# Fitting a minibinder to Rnf subunit B

An aspartate sits in a loop of Rnf electron transport complex subunit B, a negative charge in a stretch rich in valine, alanine and isoleucine. That protein is our target, and the binder is a helical miniprotein of 93 residues. All structures and binding effects here are computed predictions, and none has been measured.

The target sequence: MAGNGMATAADGPLDLADRLDRILPQTQCRQCGFDGCRPYAEAMARGEAGIDHCPPGGDEGARALARLLGVPAKPYDRTRGLHKPPQVALVVEADCIGCTKCIVACPVDAIAGGSKLMHAVIEPLCTGCELCVPACPVDCIVMVAPGR

The starting binder: QRYKTKPTYEESLKMLENADEIAEEVEIEDMDKIIEAAAKKMGVSKEEAKEVVKEAEENMPPEYEKKPGRSPKQRLRLFILFVLMIIFQRRNQ

Predicted complex (target, then binder):
Amino acid sequence: MAGNGMATAADGPLDLADRLDRILPQTQCRQCGFDGCRPYAEAMARGEAGIDHCPPGGDEGARALARLLGVPAKPYDRTRGLHKPPQVALVVEADCIGCTKCIVACPVDAIAGGSKLMHAVIEPLCTGCELCVPACPVDCIVMVAPGR
Amino acid sequence: QRYKTKPTYEESLKMLENADEIAEEVEIEDMDKIIEAAAKKMGVSKEEAKEVVKEAEENMPPEYEKKPGRSPKQRLRLFILFVLMIIFQRRNQ
């Protein structure tokens, strides 16, 4: 079958999308324009997206993606966002109104809480994606350095 | 005072381990077993654990059940994590 790039082998190399996904930082921030890191990796494997869509991966990530795909490297697309040092979300409890929008927004379920409950970020789960920040109607979520 | 109930990184790791272990032991929707396991893991009475499970059920956002890409086991782990966080908060008030 000509043009089938989706062949599966029982003992062959990993699927190309799997290999691309392993390079991605798993931030799940959707800055690439896809609904997560895996969909972006799949699009790259199909030739439908370039290697420069992931700000959290930085220029080093873009180079690694380019090497795997055998294409020329180029800097990540800074119009999508900026590469940042490691960070985690922090909910300022005194300002929180308990609306739970941040819990819904978190792609990795790192925020625990609810009505009348402490809203807390479970730091080991947080990727620093910032999706919870705009979800908060009272702006009570800030990004801080890890280990605080 | 705002951060006195925030778990440390190490406390968060232990809480995650406990949630995973409980989720492996119990069936989905078996609240009695969740109550018993949470009480054992957190060192609180079954009475307190029962109150916390009820509070978690009442205060968990309904949108939580609608998040895509979660298996029933993942949802159970998240519910248990909510329970453990409430217990943690009560102990550190």

The aspartate, Asp109, initially forms salt bridges with binder Lys67 and Arg70. The binder's first helix rests against target Pro124, while its fifth crosses target Ala112, Gly113 and Met118. Each trial makes one or more swaps in the incumbent, the best design so far.

## The binder's first helix and the interface rim

What happens with R2M, P7R, L13H and Q89G together? Predicted binding is sharply reduced. The variant finds no reliable placement, so its contacts are unknown. Binder Leu13 had rested on target Pro124 and binder Gln89 on target Met118. Disturbing either could matter, but no single swap can be blamed.

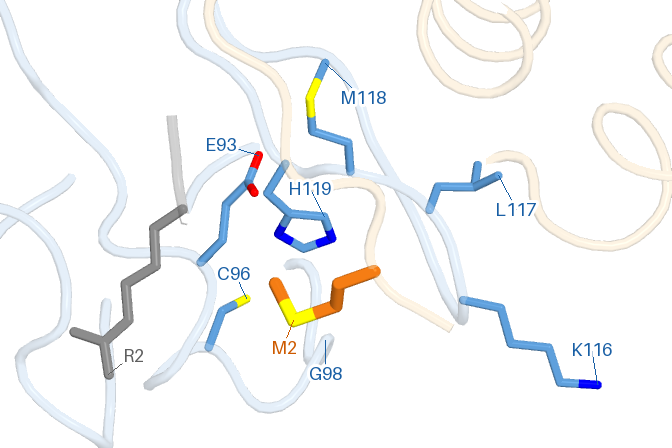
R2M laid onto the earlier pose, with the old side chain gray, the new one orange, and target residues including Glu93 and Leu117 blue. The close-ups each come from a single predicted structure, whose polar contacts are dashed; a bond that most other predictions lack is treated as absent in the text.

How does Y9N fare alone? It is expected to reduce affinity. The tyrosine, in the first helix, lies against target Glu123 and Pro124, which the shorter asparagine only grazes. Binder Leu16 also loses touch with that proline. Aromatic rings stack well on proline, and a small amide is probably a poor substitute.

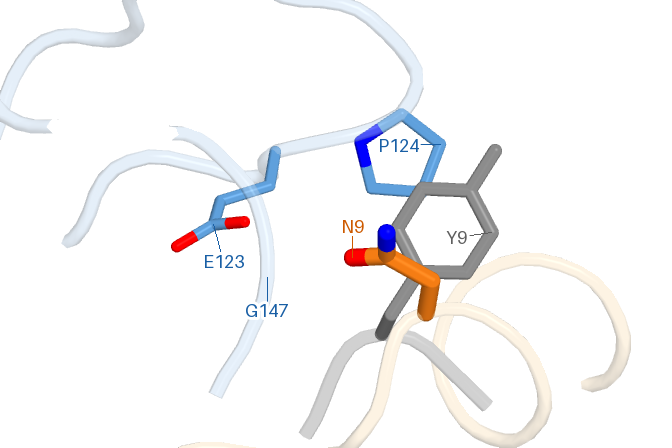
Y9N beside target Glu123, Pro124 and Gly147.

What about R2L, P61L, E63K and L78Y? Predicted binding is essentially unchanged, and the incumbent stays. In the fifth helix, Tyr78 keeps the contact with target Asp109 and adds a hydrogen bond to the backbone of target Ile111. Binder position 61 lets go of target Thr100, while Lys63 reaches it. Gains and losses may simply cancel.

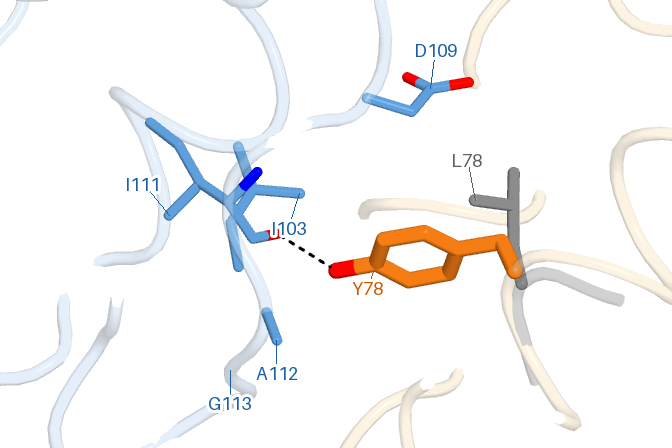
L78Y among target Ile103, Asp109 and Ile111.

What do R2E, K6E, P61E and F88A do? The modelled interaction gets weaker. Lys6, in the binder's opening loop, had a salt bridge to target Glu123. Glutamate still touches target Leu90 but cannot pair with another acid, a plausible cost. Binder Glu61 also lacks the proline's contact with target Thr100.

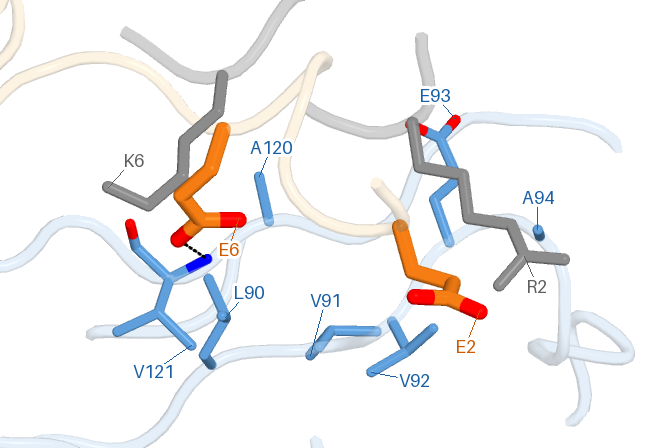
K6E and R2E near target Leu90, Glu93 and Ala120.

How does the first helix take S12N? The predicted effect is negative. Asparagine touches target Ile122 as well as Pro124, but binder Leu16, one turn along, loses both. The larger polar side chain seems to gain its contact at its neighbour's expense.

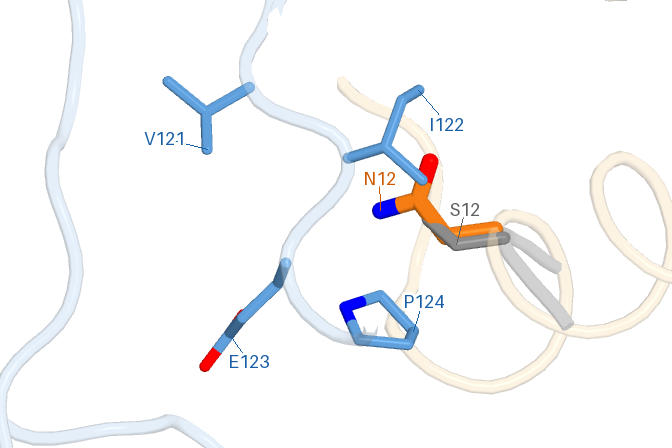
S12N with target Ile122, Glu123 and Pro124.

And Y9V? This swap is predicted to be harmful. Valine is hydrophobic, yet like asparagine it merely brushes target Glu123 and Pro124. Together, the two results suggest that this position needs the reach and broad face of tyrosine.

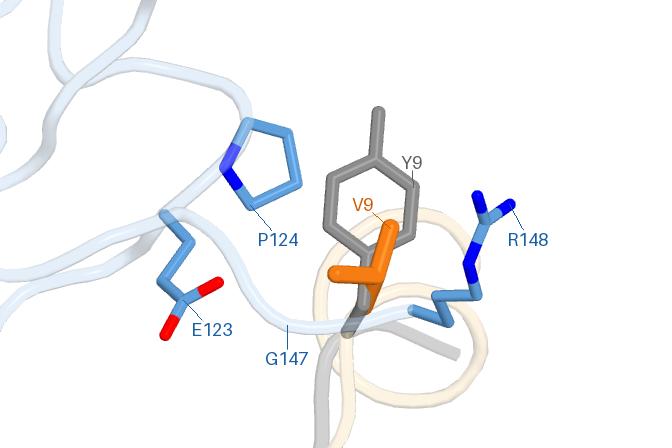
Y9V facing target Glu123, Pro124 and Arg148.

## Around target Asp109 and Pro124

What follows from Y3W, Y9F, K67N and Q89V? They are expected to reduce affinity greatly, and the variant has no dependable pose. Binder Lys67, in a loop, had paired with target Asp109 and hydrogen-bonded to the target backbone at Ile103 and Cys106. Asparagine lacks its charge and length, though the other swaps may contribute. Phenylalanine at position 9 cannot be judged from this mixture.

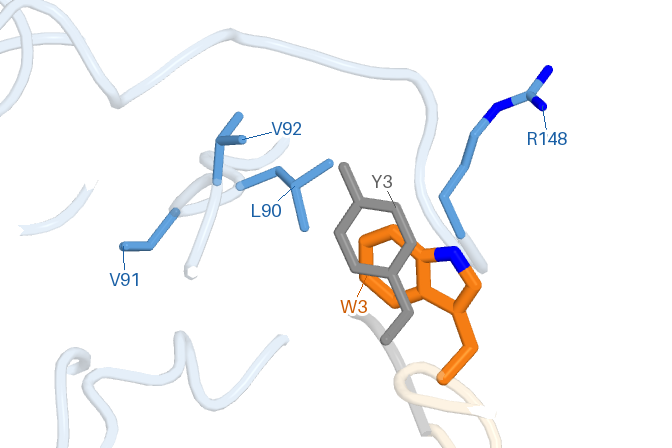
Y3W near target Leu90, Val91 and Val92.

How do L16M, K67Q, L78Q and F82H perform? Predicted binding is reduced. Binder Met16 keeps leucine's partners, while Gln78 and His82 add hydrogen bonds to the target backbone at Ile111 and Gly113. Binder Gln67, however, loses lysine's salt bridge and backbone bonds. The new polar contacts may not repay that loss, especially as polar groups must shed water to bind.

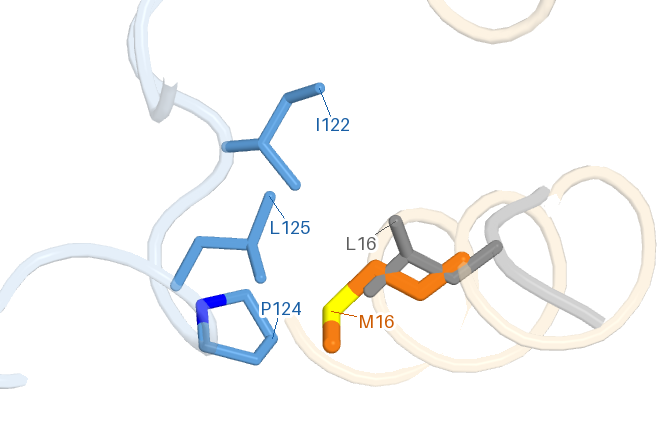
L16M alongside target Ile122, Pro124 and Leu125.

What is the effect of R2M, Y3H, Y9Q and E55Y? The modelled interaction gets much weaker. Binder Met2 and Tyr55 both settle against target Leu117, but Gln9 leaves target Glu123 and Pro124 for Arg148, and binder Lys6 and Asn59 lose packing. This fits the earlier costs of removing Tyr9, although that alone may not explain so large a drop.

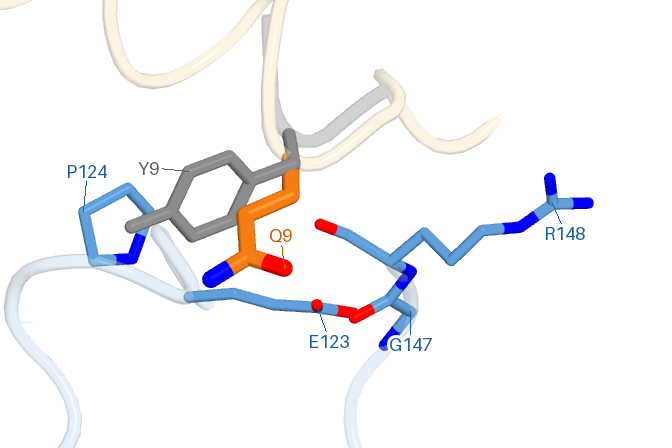
Y9Q with target Glu123, Pro124 and Arg148.

Where do R2E, T5R, E63D and K67N lead? Their predicted effect is negative, and the binder shifts on the target. Its Asn67 bonds to the backbone of target Val104 but offers Asp109 no salt bridge, and its shorter Asp63 hardly reaches that valine. The salt bridge from binder Lys6 to target Glu123 also goes, so lost charge pairing is one possible cause.

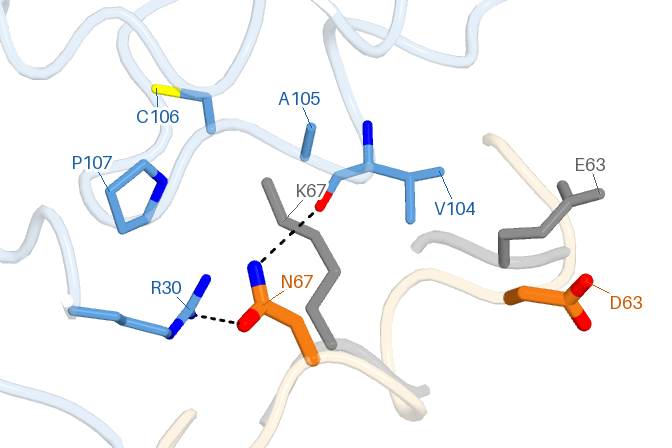
K67N and E63D near target Val104, Cys106 and Pro107, with the old binder laid onto the new pose.

## The target's glycine strand and its flanks

What does F82L do in the fifth helix? Predicted binding is greatly improved, and this variant replaces the starting design as incumbent. Leucine keeps phenylalanine's contact with target Gly113 and adds Leu117. Binder Asn59 gains hydrogen bonds to target Ser115, one of them between backbones, although binder Leu16 and Glu63 lose some packing. Glycine leaves the target's main chain exposed, and a smaller nonpolar partner may let the binder sit more snugly there.

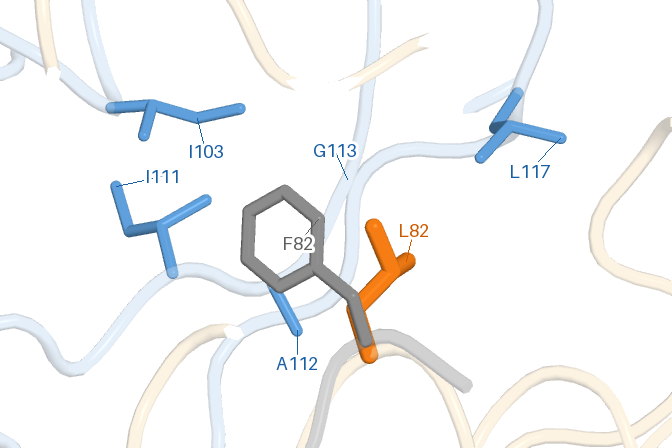
F82L among target Ala112, Gly113 and Leu117.

What about K67W? It is expected to reduce affinity. In this incumbent, the lysine touches target Val104 and hydrogen-bonds to its backbone. Tryptophan covers target Ile103 and Val104 but gives up that bond, and binder Tyr64 loses its hold on target Asp109. A flexible amine seems to suit these backbone oxygens better than a bulky ring.

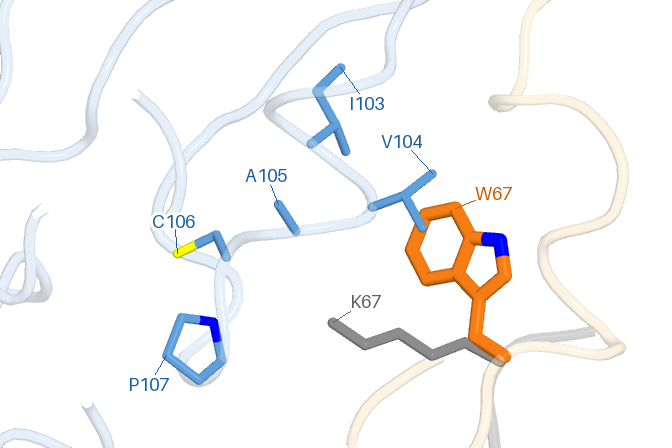
K67W beside target Ile103, Val104 and Cys106.

How does L16W turn out? The swap is predicted to be harmful. Tryptophan touches target Leu125, as leucine does, without finding another partner. Elsewhere, binder Lys6 loses target Leu90 and binder Met85 loses target Ala120, suggesting that the bulk disturbs the wider fit.

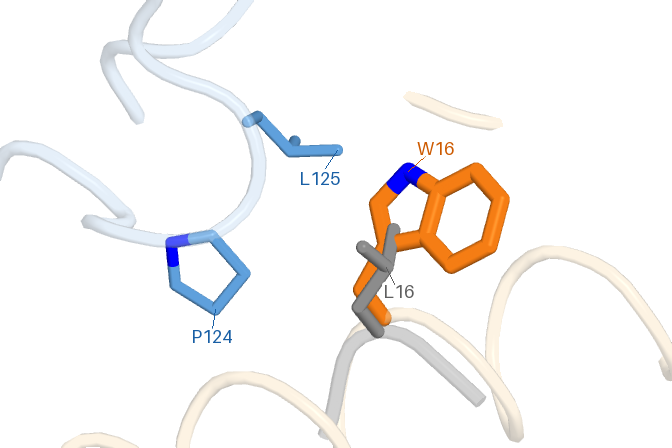
L16W next to target Pro124 and Leu125.

## The binder's N-terminus and the helices beyond

What comes of Q1I, D20E, A23V and I28Y? The modelled interaction gets stronger, and all four join F82L in the incumbent. Binder Gln1 only skimmed target Leu117, whereas Ile1 nestles against target Cys96, Ile97, Lys116 and Leu117. Binder Arg2 now pairs its backbone with those of target Lys116 and Met118, though some contacts go, including that of binder Leu82 with target Leu117. The other three positions make no lasting target contact, so Q1I is the likeliest contributor, but it is never tested alone.

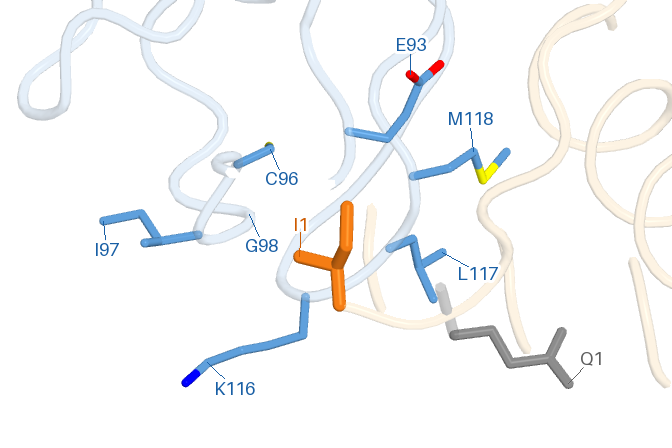
Q1I among target Cys96, Ile97, Lys116 and Leu117, with the old binder laid onto the new pose.

What changes with L16V? It is predicted to be harmless but no real gain, so the incumbent keeps leucine. Valine still reaches target Leu125, which may be all this position needs. Meanwhile, binder Ile1 trades several packing contacts for a backbone hydrogen bond to target Met118.

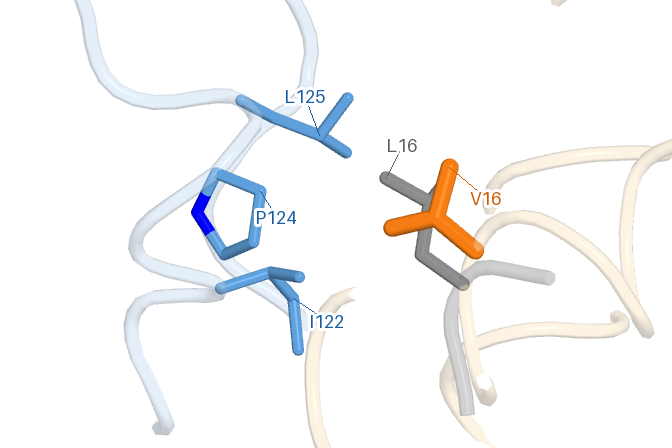
L16V with target Ile122, Pro124 and Leu125.

How do I1R, L16M, L78I and M85R fare? The predicted effect is strongly negative. Binder Arg1 makes none of isoleucine's contacts, and the backbone pairing of Arg2 disappears. In the fifth helix, Arg85 keeps target Ala120 but loses Ala112 and Met118. Binder Met16 and Ile78 retain their partners, so the likelier causes are the two charges placed at largely nonpolar patches.

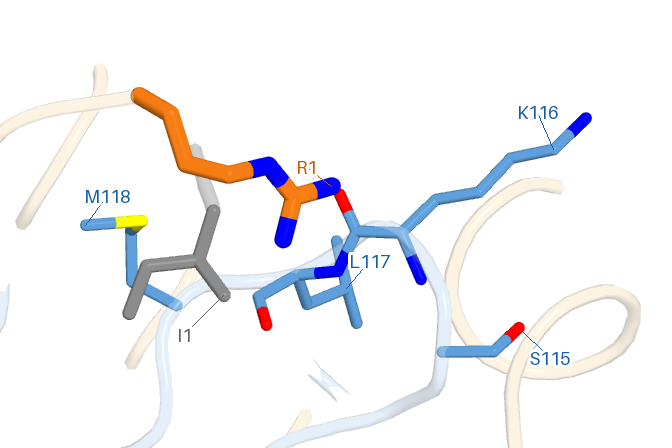
I1R near target Lys116, Leu117 and Met118, with the old binder laid onto the new pose.

## The whole interface

The best design overall carries Q1I, D20E, A23V, I28Y and F82L, and its predicted binding is greatly improved over the start.

Its sequence: IRYKTKPTYEESLKMLENAEEIVEEVEYEDMDKIIEAAAKKMGVSKEEAKEVVKEAEENMPPEYEKKPGRSPKQRLRLFILLVLMIIFQRRNQ

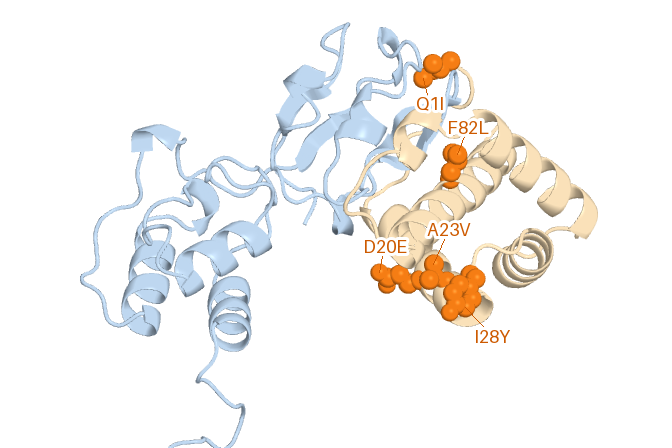
The final complex, with the target pale blue, the binder pale orange and side chains that differ from the start as orange spheres.

In the fifth helix, the predictions favor leucine over phenylalanine at binder position 82, against target Gly113. Around target Pro124 and Leu125, they favor tyrosine at binder position 9, a small serine at 12 and a modest aliphatic side chain, leucine or valine, at 16. Near target Val104 and Asp109, they favor lysine at binder position 67, accompanied by polar contacts from Tyr64 and Arg70, neither of which is varied.

With less certainty, because the swaps come in groups, they favor a hydrophobic residue at binder position 1 with backbone pairing beside it, and methionine at 85. They argue against arginine at either place, acid at 6, short side chains at 9, asparagine at 12 and tryptophan at 16 or 67. An added contact is best judged alongside what the rest of the binder gives up to make it.